The target is a chalcone isomerase domain-containing protein from the bacterium Methylophaga aminisulfidivorans. The sequence used here may cover just one domain of it.

Target sequence: MSLLRYTLIMCLSLPMSVSANEFEKFVKASDVTMNNCQQTSISVMAFINVADVGFFMPDCQQRPAYSGNKQLSFIYHRSIDAEDFVEAAETLIKRNVSADIYQQIEPDLNQFNSGYEDVDEGDRYDIRLITDELFLLKNNKILAKSNSALLGEMYFRIWFGEKPFKQDIKSKLLTPK

The site spans strands, loops and a helical stretch, and the binder set against it is a helical miniprotein of 68 residues.

Starting binder: MEESESTRELKDFIRRRLDREPHSKASKRFLFNALFDDPEELIRIYSEYRGIDRREAEEAFIRLILDR

This is the structural model for those sequences.
Amino acid sequence: MSLLRYTLIMCLSLPMSVSANEFEKFVKASDVTMNNCQQTSISVMAFINVADVGFFMPDCQQRPAYSGNKQLSFIYHRSIDAEDFVEAAETLIKRNVSADIYQQIEPDLNQFNSGYEDVDEGDRYDIRLITDELFLLKNNKILAKSNSALLGEMYFRIWFGEKPFKQDIKSKLLTPK
Amino acid sequence: MEESESTRELKDFIRRRLDREPHSKASKRFLFNALFDDPEELIRIYSEYRGIDRREAEEAFIRLILDR
């Protein structure tokens, strides 16, 4: 087996690892450009890094900060099952909306969440809202989308609601760099 | 600041648990519980691992949070 083949394999894996801690300066989706407003890390007990997360908006100074077009991007450092993403999303949305709103969005939420797949180290998810259409992307491939404007608004409450996934992540991401 | 032996032992336990079989269902569920809202399960697992009572295990988790 030639050294060239091993060298190519090494190069492909190493560059991704080296750049995994830095998100793009901006993303362009449809005719919308979203700037990198802030990024941080998600950890277990403050010392085990699980994922890097970045938050993108067209205008990082817009208020309220989580209305309109936006994207959250995640680069994972640990394997997570699709089932766990679905369970987390259901739990976090349910605690951040009224029971009435949850009942209204539940069919659309279930359909959207059925698109989740397992992730391994280095995989990327994007949760994107553009013109009231919600997208789930894995490594730049669309896995789910929803035309429900209400779901699109409620889905980001996972990270930005009154009882968010983690309060320190919410506070950090909503403070533009 | 000096990290307590209690904090060091708990950190080692968490890291070992998560790294032993990172693709196993047990490790992934431990990670999920550690990220989310089930501190009682984590405390119970650690209490059993160390052979210490539940209150002592809970104090180790509180110390870890305060020491970060």
């Amino acid at each position: 087996m030639s050294l060239l083949r091993y060298t190519l394999i090494m190069c492909l894996s190493l560059p991704m690892s080296v750049s995994a801690n830095e998100f793009e300066k901006f993303v362009k989706a449809s005719d919308v450009t979203m700037n990198n407003c802030q990024q941080t890390s998600i950890s277990v007990m403050a010392f085990i890094n699980v994922a890097d997360v970045g938050f993108f908006m067209p205008d990082c100074q817009q208020r309220p900060a989580y209305s309109g077009n936006k994207q959250l991007s995640f680069i994972y450092h640990r394997s997570i099952d699709a089932e766990d993403f679905v369970e987390a999303a259901e739990t976090l949305i349910k605690r951040n909306v009224s029971a009435d709103i949850y009942q209204q969005i539940e069919p659309d939420l279930n359909q959207f969440n059925s698109g989740y797949e397992d992730v391994d180290e280095g995989d990327r998810y994007d949760i994107r809202l553009i013109t009231d259409e919600l997208f789930l992307l894995k490594n730049n491939k669309i896995l789910a989308k929803s035309n429900s404007a209400l779901l699109g608004e409620m889905y980001f409450r996972i990270w930005f609601g009154e009882k968010p996934f983690k309060q320190d992540i919410k506070s950090k991401l909503l403070t533009p760099k | 600041m000096e990290e307590s032996e209690s904090t060091r032992e708990l950190k080692d336990f968490i890291r070992r648990r998560l790294d032993r079989e990172p693709h196993s269902k047990a490790s992934k569920r431990f990670l999920f519980n550690a990220l989310f809202d089930d501190p009682e399960e984590l405390i119970r697992i650690y209490s059993e691992y160390r052979g210490i009572d539940r209150r002592e295990a809970e104090e180790a988790f509180i110390r870890l949070i305060l020491d970060r």

On the target, V44, M45, F47, I48, V50, A88, L92 and F165 offer nonpolar surface, while R78, K166 and the acidic D81, D84, E87 and D120 supply charge. The starting binder meets them mainly with its first two helices. All structures and binding effects described here come from computation, and none has been measured.

## Mutant 1: F32H

The binder's F32, in helix 2, rests against the target's D84 and E87. With histidine in its place, computed binding goes down, and the starting design stays.

The mutant cannot be placed reliably on the target, so its contacts are unknown. A smaller, more polar ring may cover the carbon portions of those acidic side chains less well.

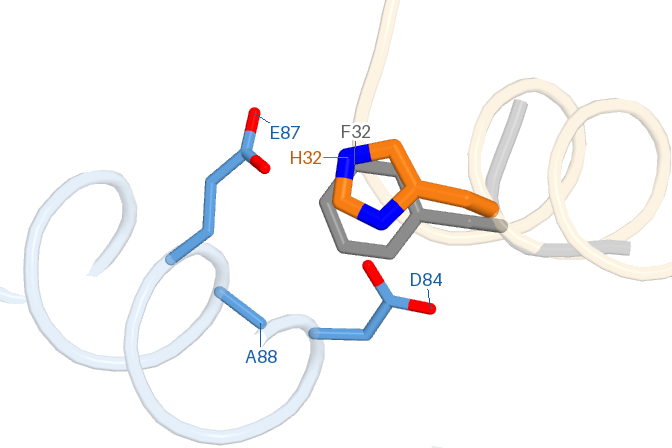
F32H laid onto the earlier design's pose, with the old side chain in gray, the new one in orange and the target's D84, E87 and A88 in blue. Dashes in these pictures mark polar contacts in a single prediction; the text goes by what most predictions agree on, which may be fewer bonds.

## Mutant 2: A60I

A60 sits in the binder's helix 4 and has no lasting contact with the target. Changing it to isoleucine leaves computed binding about level, so the mutation is not kept.

The isoleucine finds no partner either. Elsewhere, the target's K166 gains a salt bridge to the binder's D37, but also has the like charge of the binder's R68 nearby.

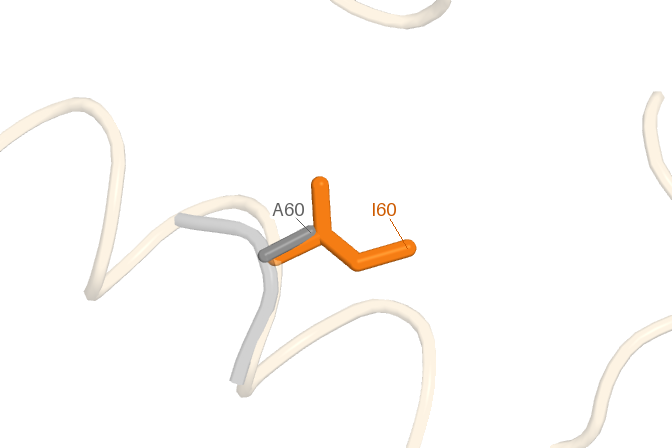
A60I, with no target residue close enough to be drawn.

## Mutant 3: H23R

In the loop after the binder's first helix, H23 forms a hydrogen bond to the target's S79. Arginine here is expected to help, and this mutant becomes the best design so far.

R23 trades that hydrogen bond for a salt bridge to the target's D120, a partner that probably suits its length and positive charge. The bridge from the binder's D37 to K166 also appears, though it came with no net gain in mutant 2.

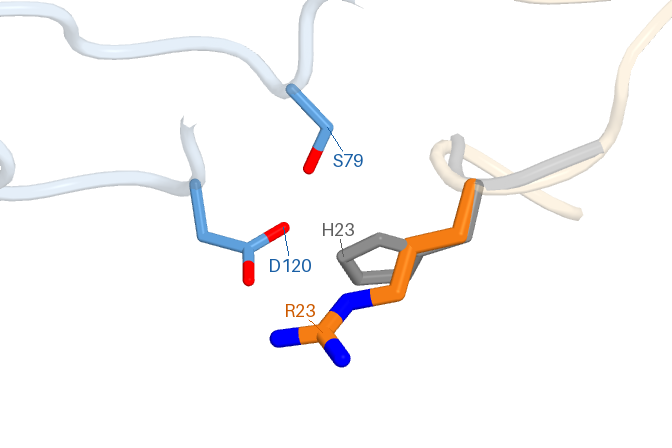
H23R with the target's S79 and D120.

## Mutant 4: A34S/F36W

With H23R carried forward, two residues in binder helix 2 change: A34, which touches the target's V44, and F36, which lies against A88, L92 and F165. Computed binding goes down, and the pair is dropped.

No dependable bound arrangement emerges. Serine brings a hydroxyl to a nonpolar contact and tryptophan may be too bulky, so either could be responsible.

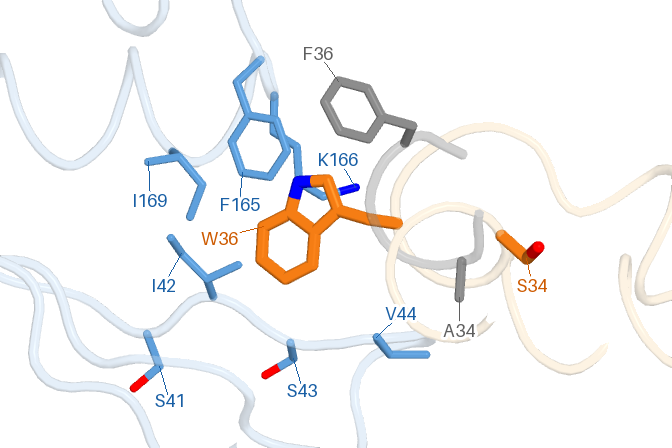
A34S/F36W laid onto the earlier pose, near target residues including I42, V44, F165 and K166.

## Mutant 5: R23K/L35Q

The binder's R23 pairs with the target's D120, while L35 in helix 2 nestles against the target's V44, V50 and F165 and makes a backbone hydrogen bond to K166. Substituting lysine and glutamine is expected to hurt.

K23 keeps the salt bridge, and Q35 keeps every partner except V50. The binder's L31 also loses V50, while its I14 picks up I48. A polar amide in a hydrophobic patch is the likelier cause, although neither mutation is tested alone.

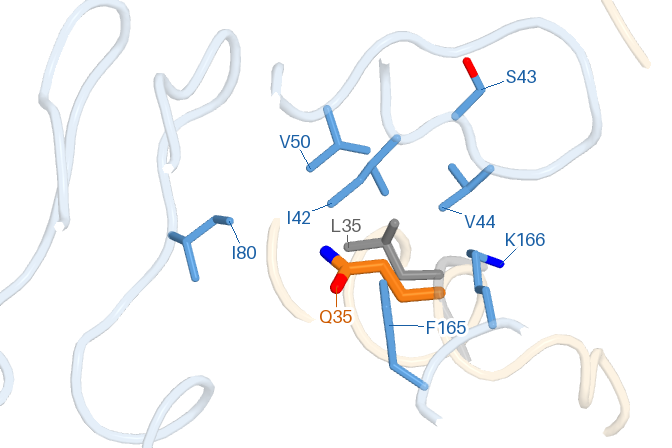
L35Q among target residues including V44, V50, F165 and K166.

## Mutant 6: K11R

K11, in binder helix 1, lies against the ring of the target's F47. When it becomes arginine, computed binding goes down sharply.

The model no longer settles on a placement for the binder. Arginine preserves the charge and can usually lie along an aromatic ring, so the contacts do not explain this loss.

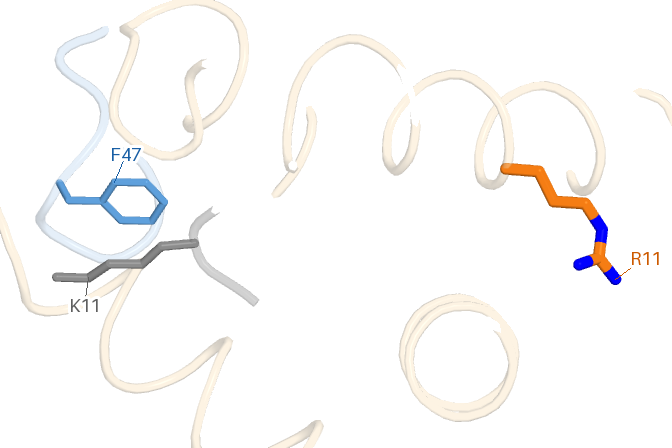
K11R laid onto the earlier pose beside the target's F47.

## Mutant 7: R15L/L18R

These mutations swap two side chains in binder helix 1. R15 touches the target's F47, and L18 touches I48 and R78, with a backbone hydrogen bond to the latter. The exchange is expected to hurt badly.

There is no trustworthy complex to inspect. Arginine at position 18 would put a positive charge near the target's R78 and remove a hydrophobic partner for I48, but R15L may contribute too.

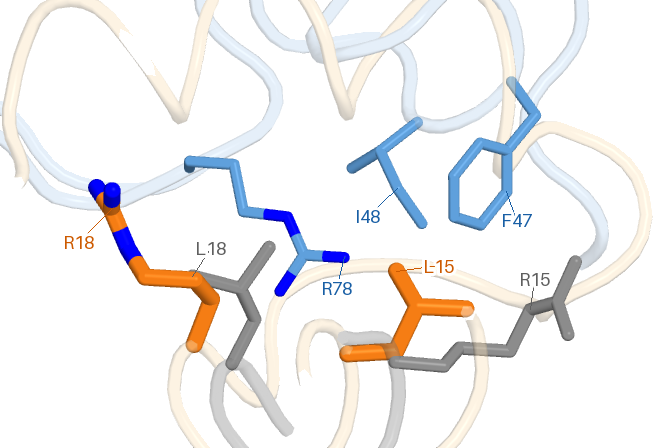
R15L/L18R laid onto the earlier pose with the target's F47, I48 and R78.

## Mutant 8: F32H

This mutation is now made in the design carrying H23R, where the binder's F32 contacts the target's A88 as well as D84 and E87. Computed binding goes down a long way.

As in mutant 1, the binder's position becomes uncertain. The salt bridge from R23 apparently cannot make up for losing the phenyl ring.

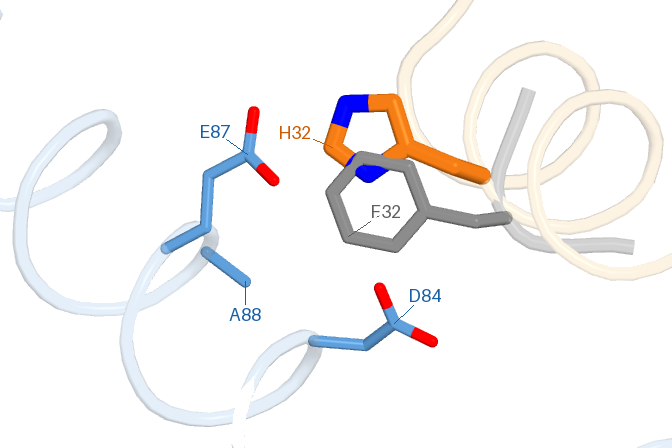
F32H beside the target's D84, E87 and A88.

## Mutant 9: F32N

Asparagine replaces the same binder phenylalanine, facing the target's D84, E87 and A88. This is expected to hurt a great deal.

The prediction gives no clear binding geometry. Together with the histidine results, this suggests that the position needs broad nonpolar surface. Acidic neighbors do not always call for a polar partner, since their side chains also have carbon atoms to pack against.

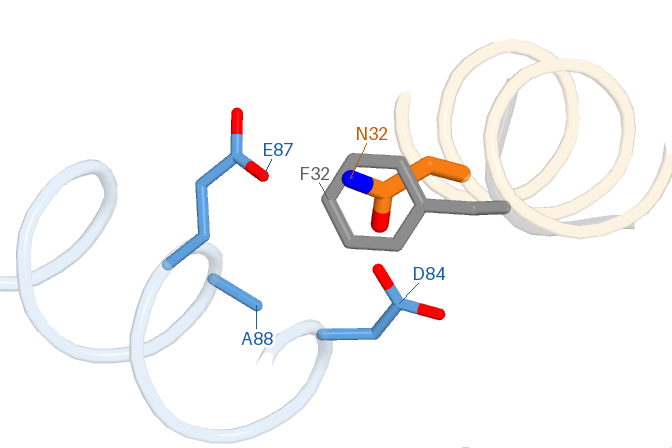
F32N with the target's D84, E87 and A88.

## Mutant 10: K28S

K28, in binder helix 2, leans on the target's S79 and D81 and forms a salt bridge with D81. Shortening it to serine sends computed binding down.

Where this mutant sits is unclear. Serine has neither the reach nor the charge of lysine, so it probably gives up both the packing and the ion pair.

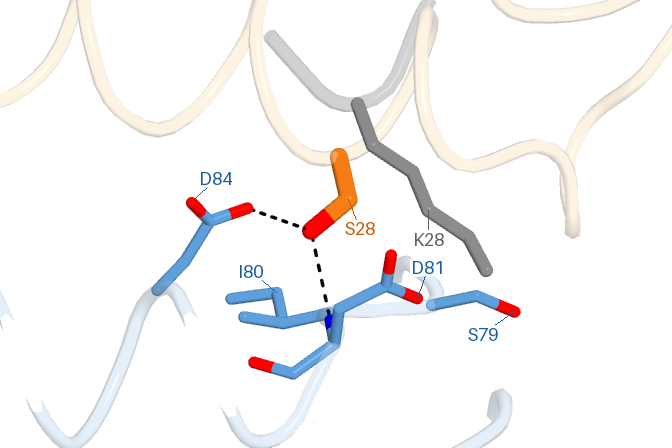
K28S near the target's S79, I80, D81 and D84.

## Mutant 11: R23Y

Tyrosine takes the place of the binder's loop residue R23, the partner of the target's D120. Computed binding goes down steeply.

No reliable contacts can be read, but a neutral ring cannot form the salt bridge. Since the starting design does adopt a pose with histidine here, tyrosine's bulk may be an additional problem.

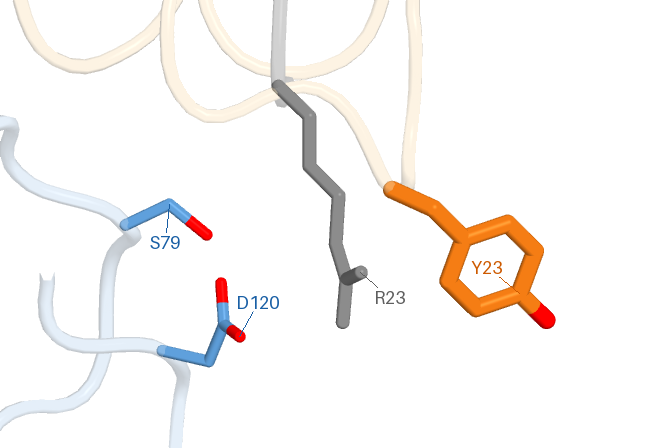
R23Y laid onto the earlier pose with the target's S79 and D120.

## Mutant 12: R23V/R29K

Two binder arginines change together: R23, paired with the target's D120, and R29 in helix 2, paired with D84 and E87. The combination is expected to hurt.

The modelled complex is too uncertain to interpret. Valine cannot replace the charge at position 23, and lysine may span two acids less easily than arginine does, but their shares of the loss cannot be separated.

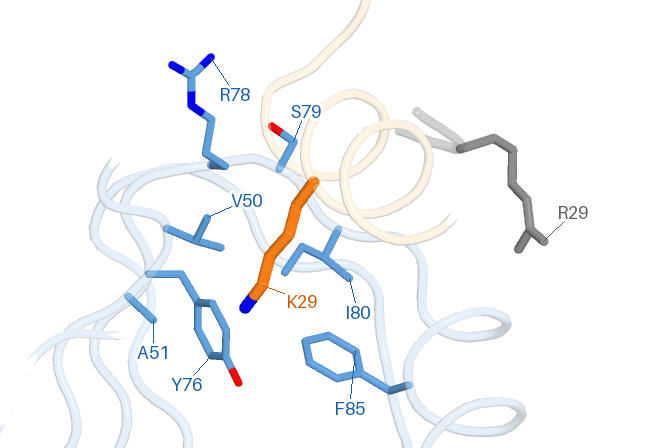
R29K laid onto the earlier pose, with target residues including R78, S79, I80 and F85.

## Mutant 13: K25H/K28E

In binder helix 2, K25 forms salt bridges with the target's D81 and E83, and K28 pairs with D81 while touching S79. With histidine and glutamate at these positions, computed binding goes down by a wide margin.

The binder has no well-defined position afterward. Removing two positive charges and adding a negative one beside an acidic patch plausibly turns attraction into repulsion.

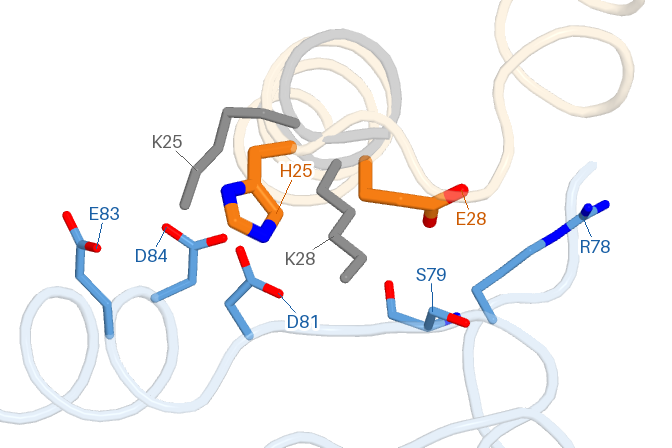
K25H/K28E facing target residues including S79, D81, E83 and D84.

## Mutant 14: K11Y

The binder's K11, which rests on the target's F47, now becomes tyrosine. The change is expected to hurt severely, leaving the H23R mutant as the best design so far.

Two aromatic rings can pack well together, yet no convincing complex is predicted. Lost charge cannot be the whole story at this position, because arginine also fares poorly in the same design.

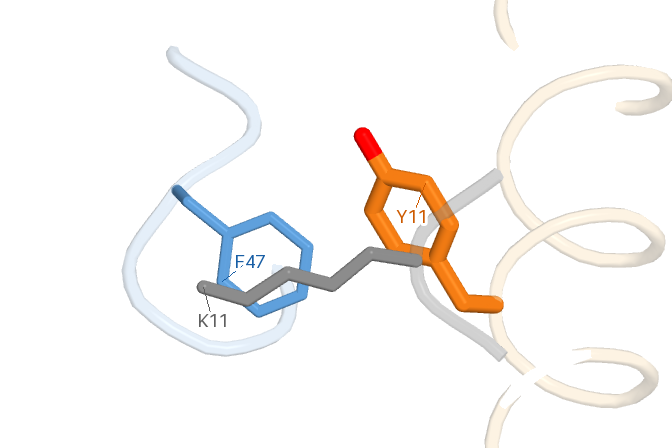
K11Y next to the target's F47.

## Mutant 15: F36M

F36, in binder helix 2, contacts the target's A88, L92 and F165. With methionine there, computed binding goes up, and H23R/F36M becomes the best design so far.

M36 keeps A88 and L92, gives up F165 and reaches T91. A flexible hydrophobic chain may follow the target's helix better than a rigid ring. That would fit the loss with tryptophan in mutant 4, although A34S clouds that comparison.

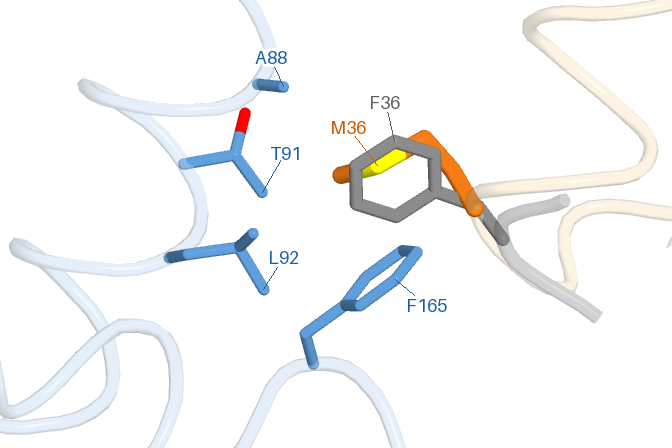
F36M with the target's A88, T91, L92 and F165.

## Mutant 16: A34L/P39Y

The binder's A34 touches the target's V44, while P39 in helix 3 makes no consistent contact. Replacing them with leucine and tyrosine is expected to help greatly, and both join H23R and F36M in the best design so far.

L34 now reaches the target's M45 as well as V44, and Y39 also settles against M45, while the binder's F61 largely lets go of it. The larger side chains probably enclose this methionine more fully. Removing proline could also affect helix 3, and the credit belongs to the pair.

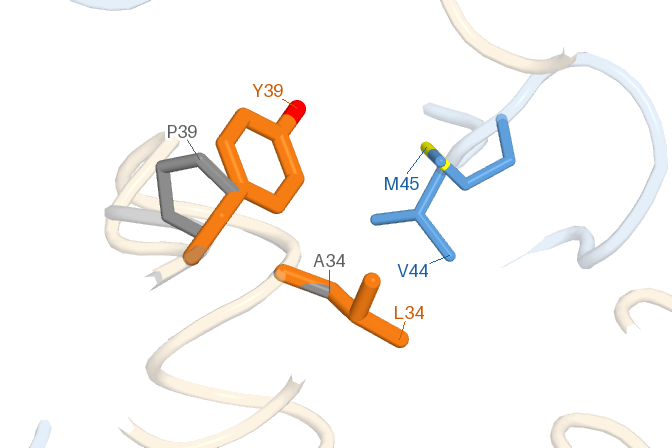
A34L/P39Y with the target's V44 and M45.

## Mutant 17: K11R

In the updated binder, K11 still lies on the target's F47, and arginine is tried again. Computed binding is essentially unchanged, so lysine stays.

R11 holds the same contact with F47. The contrast with mutant 6 shows that a mutation's effect can depend on the rest of the design. Perhaps the added packing elsewhere lets the interface tolerate a change here.

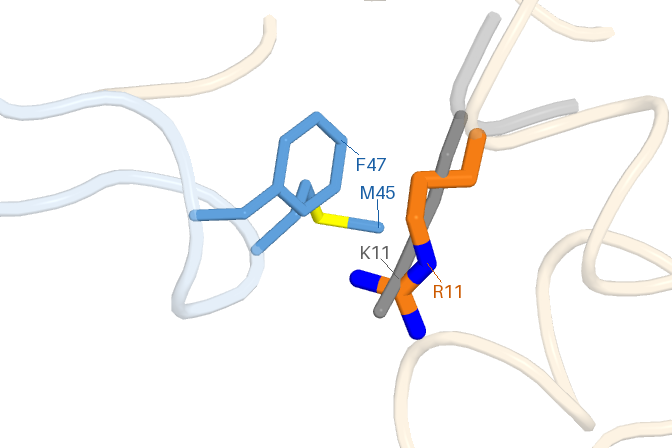
K11R with the target's M45 and F47.

## Mutant 18: K11R/F61V

The same change to the binder's K11, beside the target's F47, is combined with valine at F61, a helix 4 residue that now only grazes the target's M45. Computed binding holds roughly steady, and neither mutation is kept.

R11 stays on F47, and V61 remains at the fringe of M45. The binder's L42 gains contact with M45 as L34 loses it, and its L35 loses F165. These shifts may roughly offset each other.

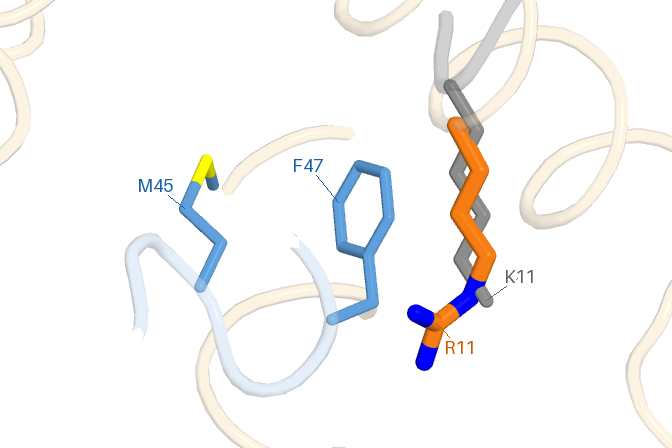
K11R in the double mutant, shown with the target's M45 and F47.

## What this target wants

The best design overall is mutant 16, which carries H23R/A34L/F36M/P39Y. Its computed binding is far above that of the start, and its interface is predicted with confidence.

Final binder: MEESESTRELKDFIRRRLDREPRSKASKRFLFNLLMDDYEELIRIYSEYRGIDRREAEEAFIRLILDR

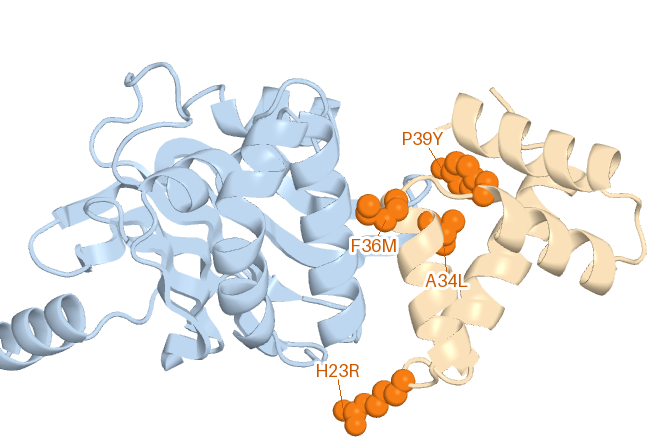
The whole final complex, with the target in pale blue, the binder in pale orange and the side chains that differ from the start as orange spheres.

The predictions favor a hydrophobic core on binder helix 2: phenylalanine at 32 against the target's D84, E87 and A88, leucine at 35 against V44, V50 and F165, and methionine at 36 along A88, T91 and L92. They also favor surrounding the target's M45 with large side chains, here the binder's L34 and Y39 together, supported by L64 and I65. Binder helix 1 covers the target's F47 with K11, I14 and R15, and its I48 with L18.

Around that core, the models prefer complementary charges. Long, positive side chains at binder positions 23, 28 and 29 meet the target's D120, D81 and the D84 and E87 pair, respectively, while the binder's D19 and D37 answer R78 and K166.

The predictions argue against smaller polar residues at 32 and against removing the positive charge at 23 or 28. On the weaker evidence of double mutants, they also discourage polar residues at 34 or 35, tryptophan at 36 and arginine at 18. Lysine is the safest modelled choice at 11, where arginine is tolerated only in the design with more packing elsewhere.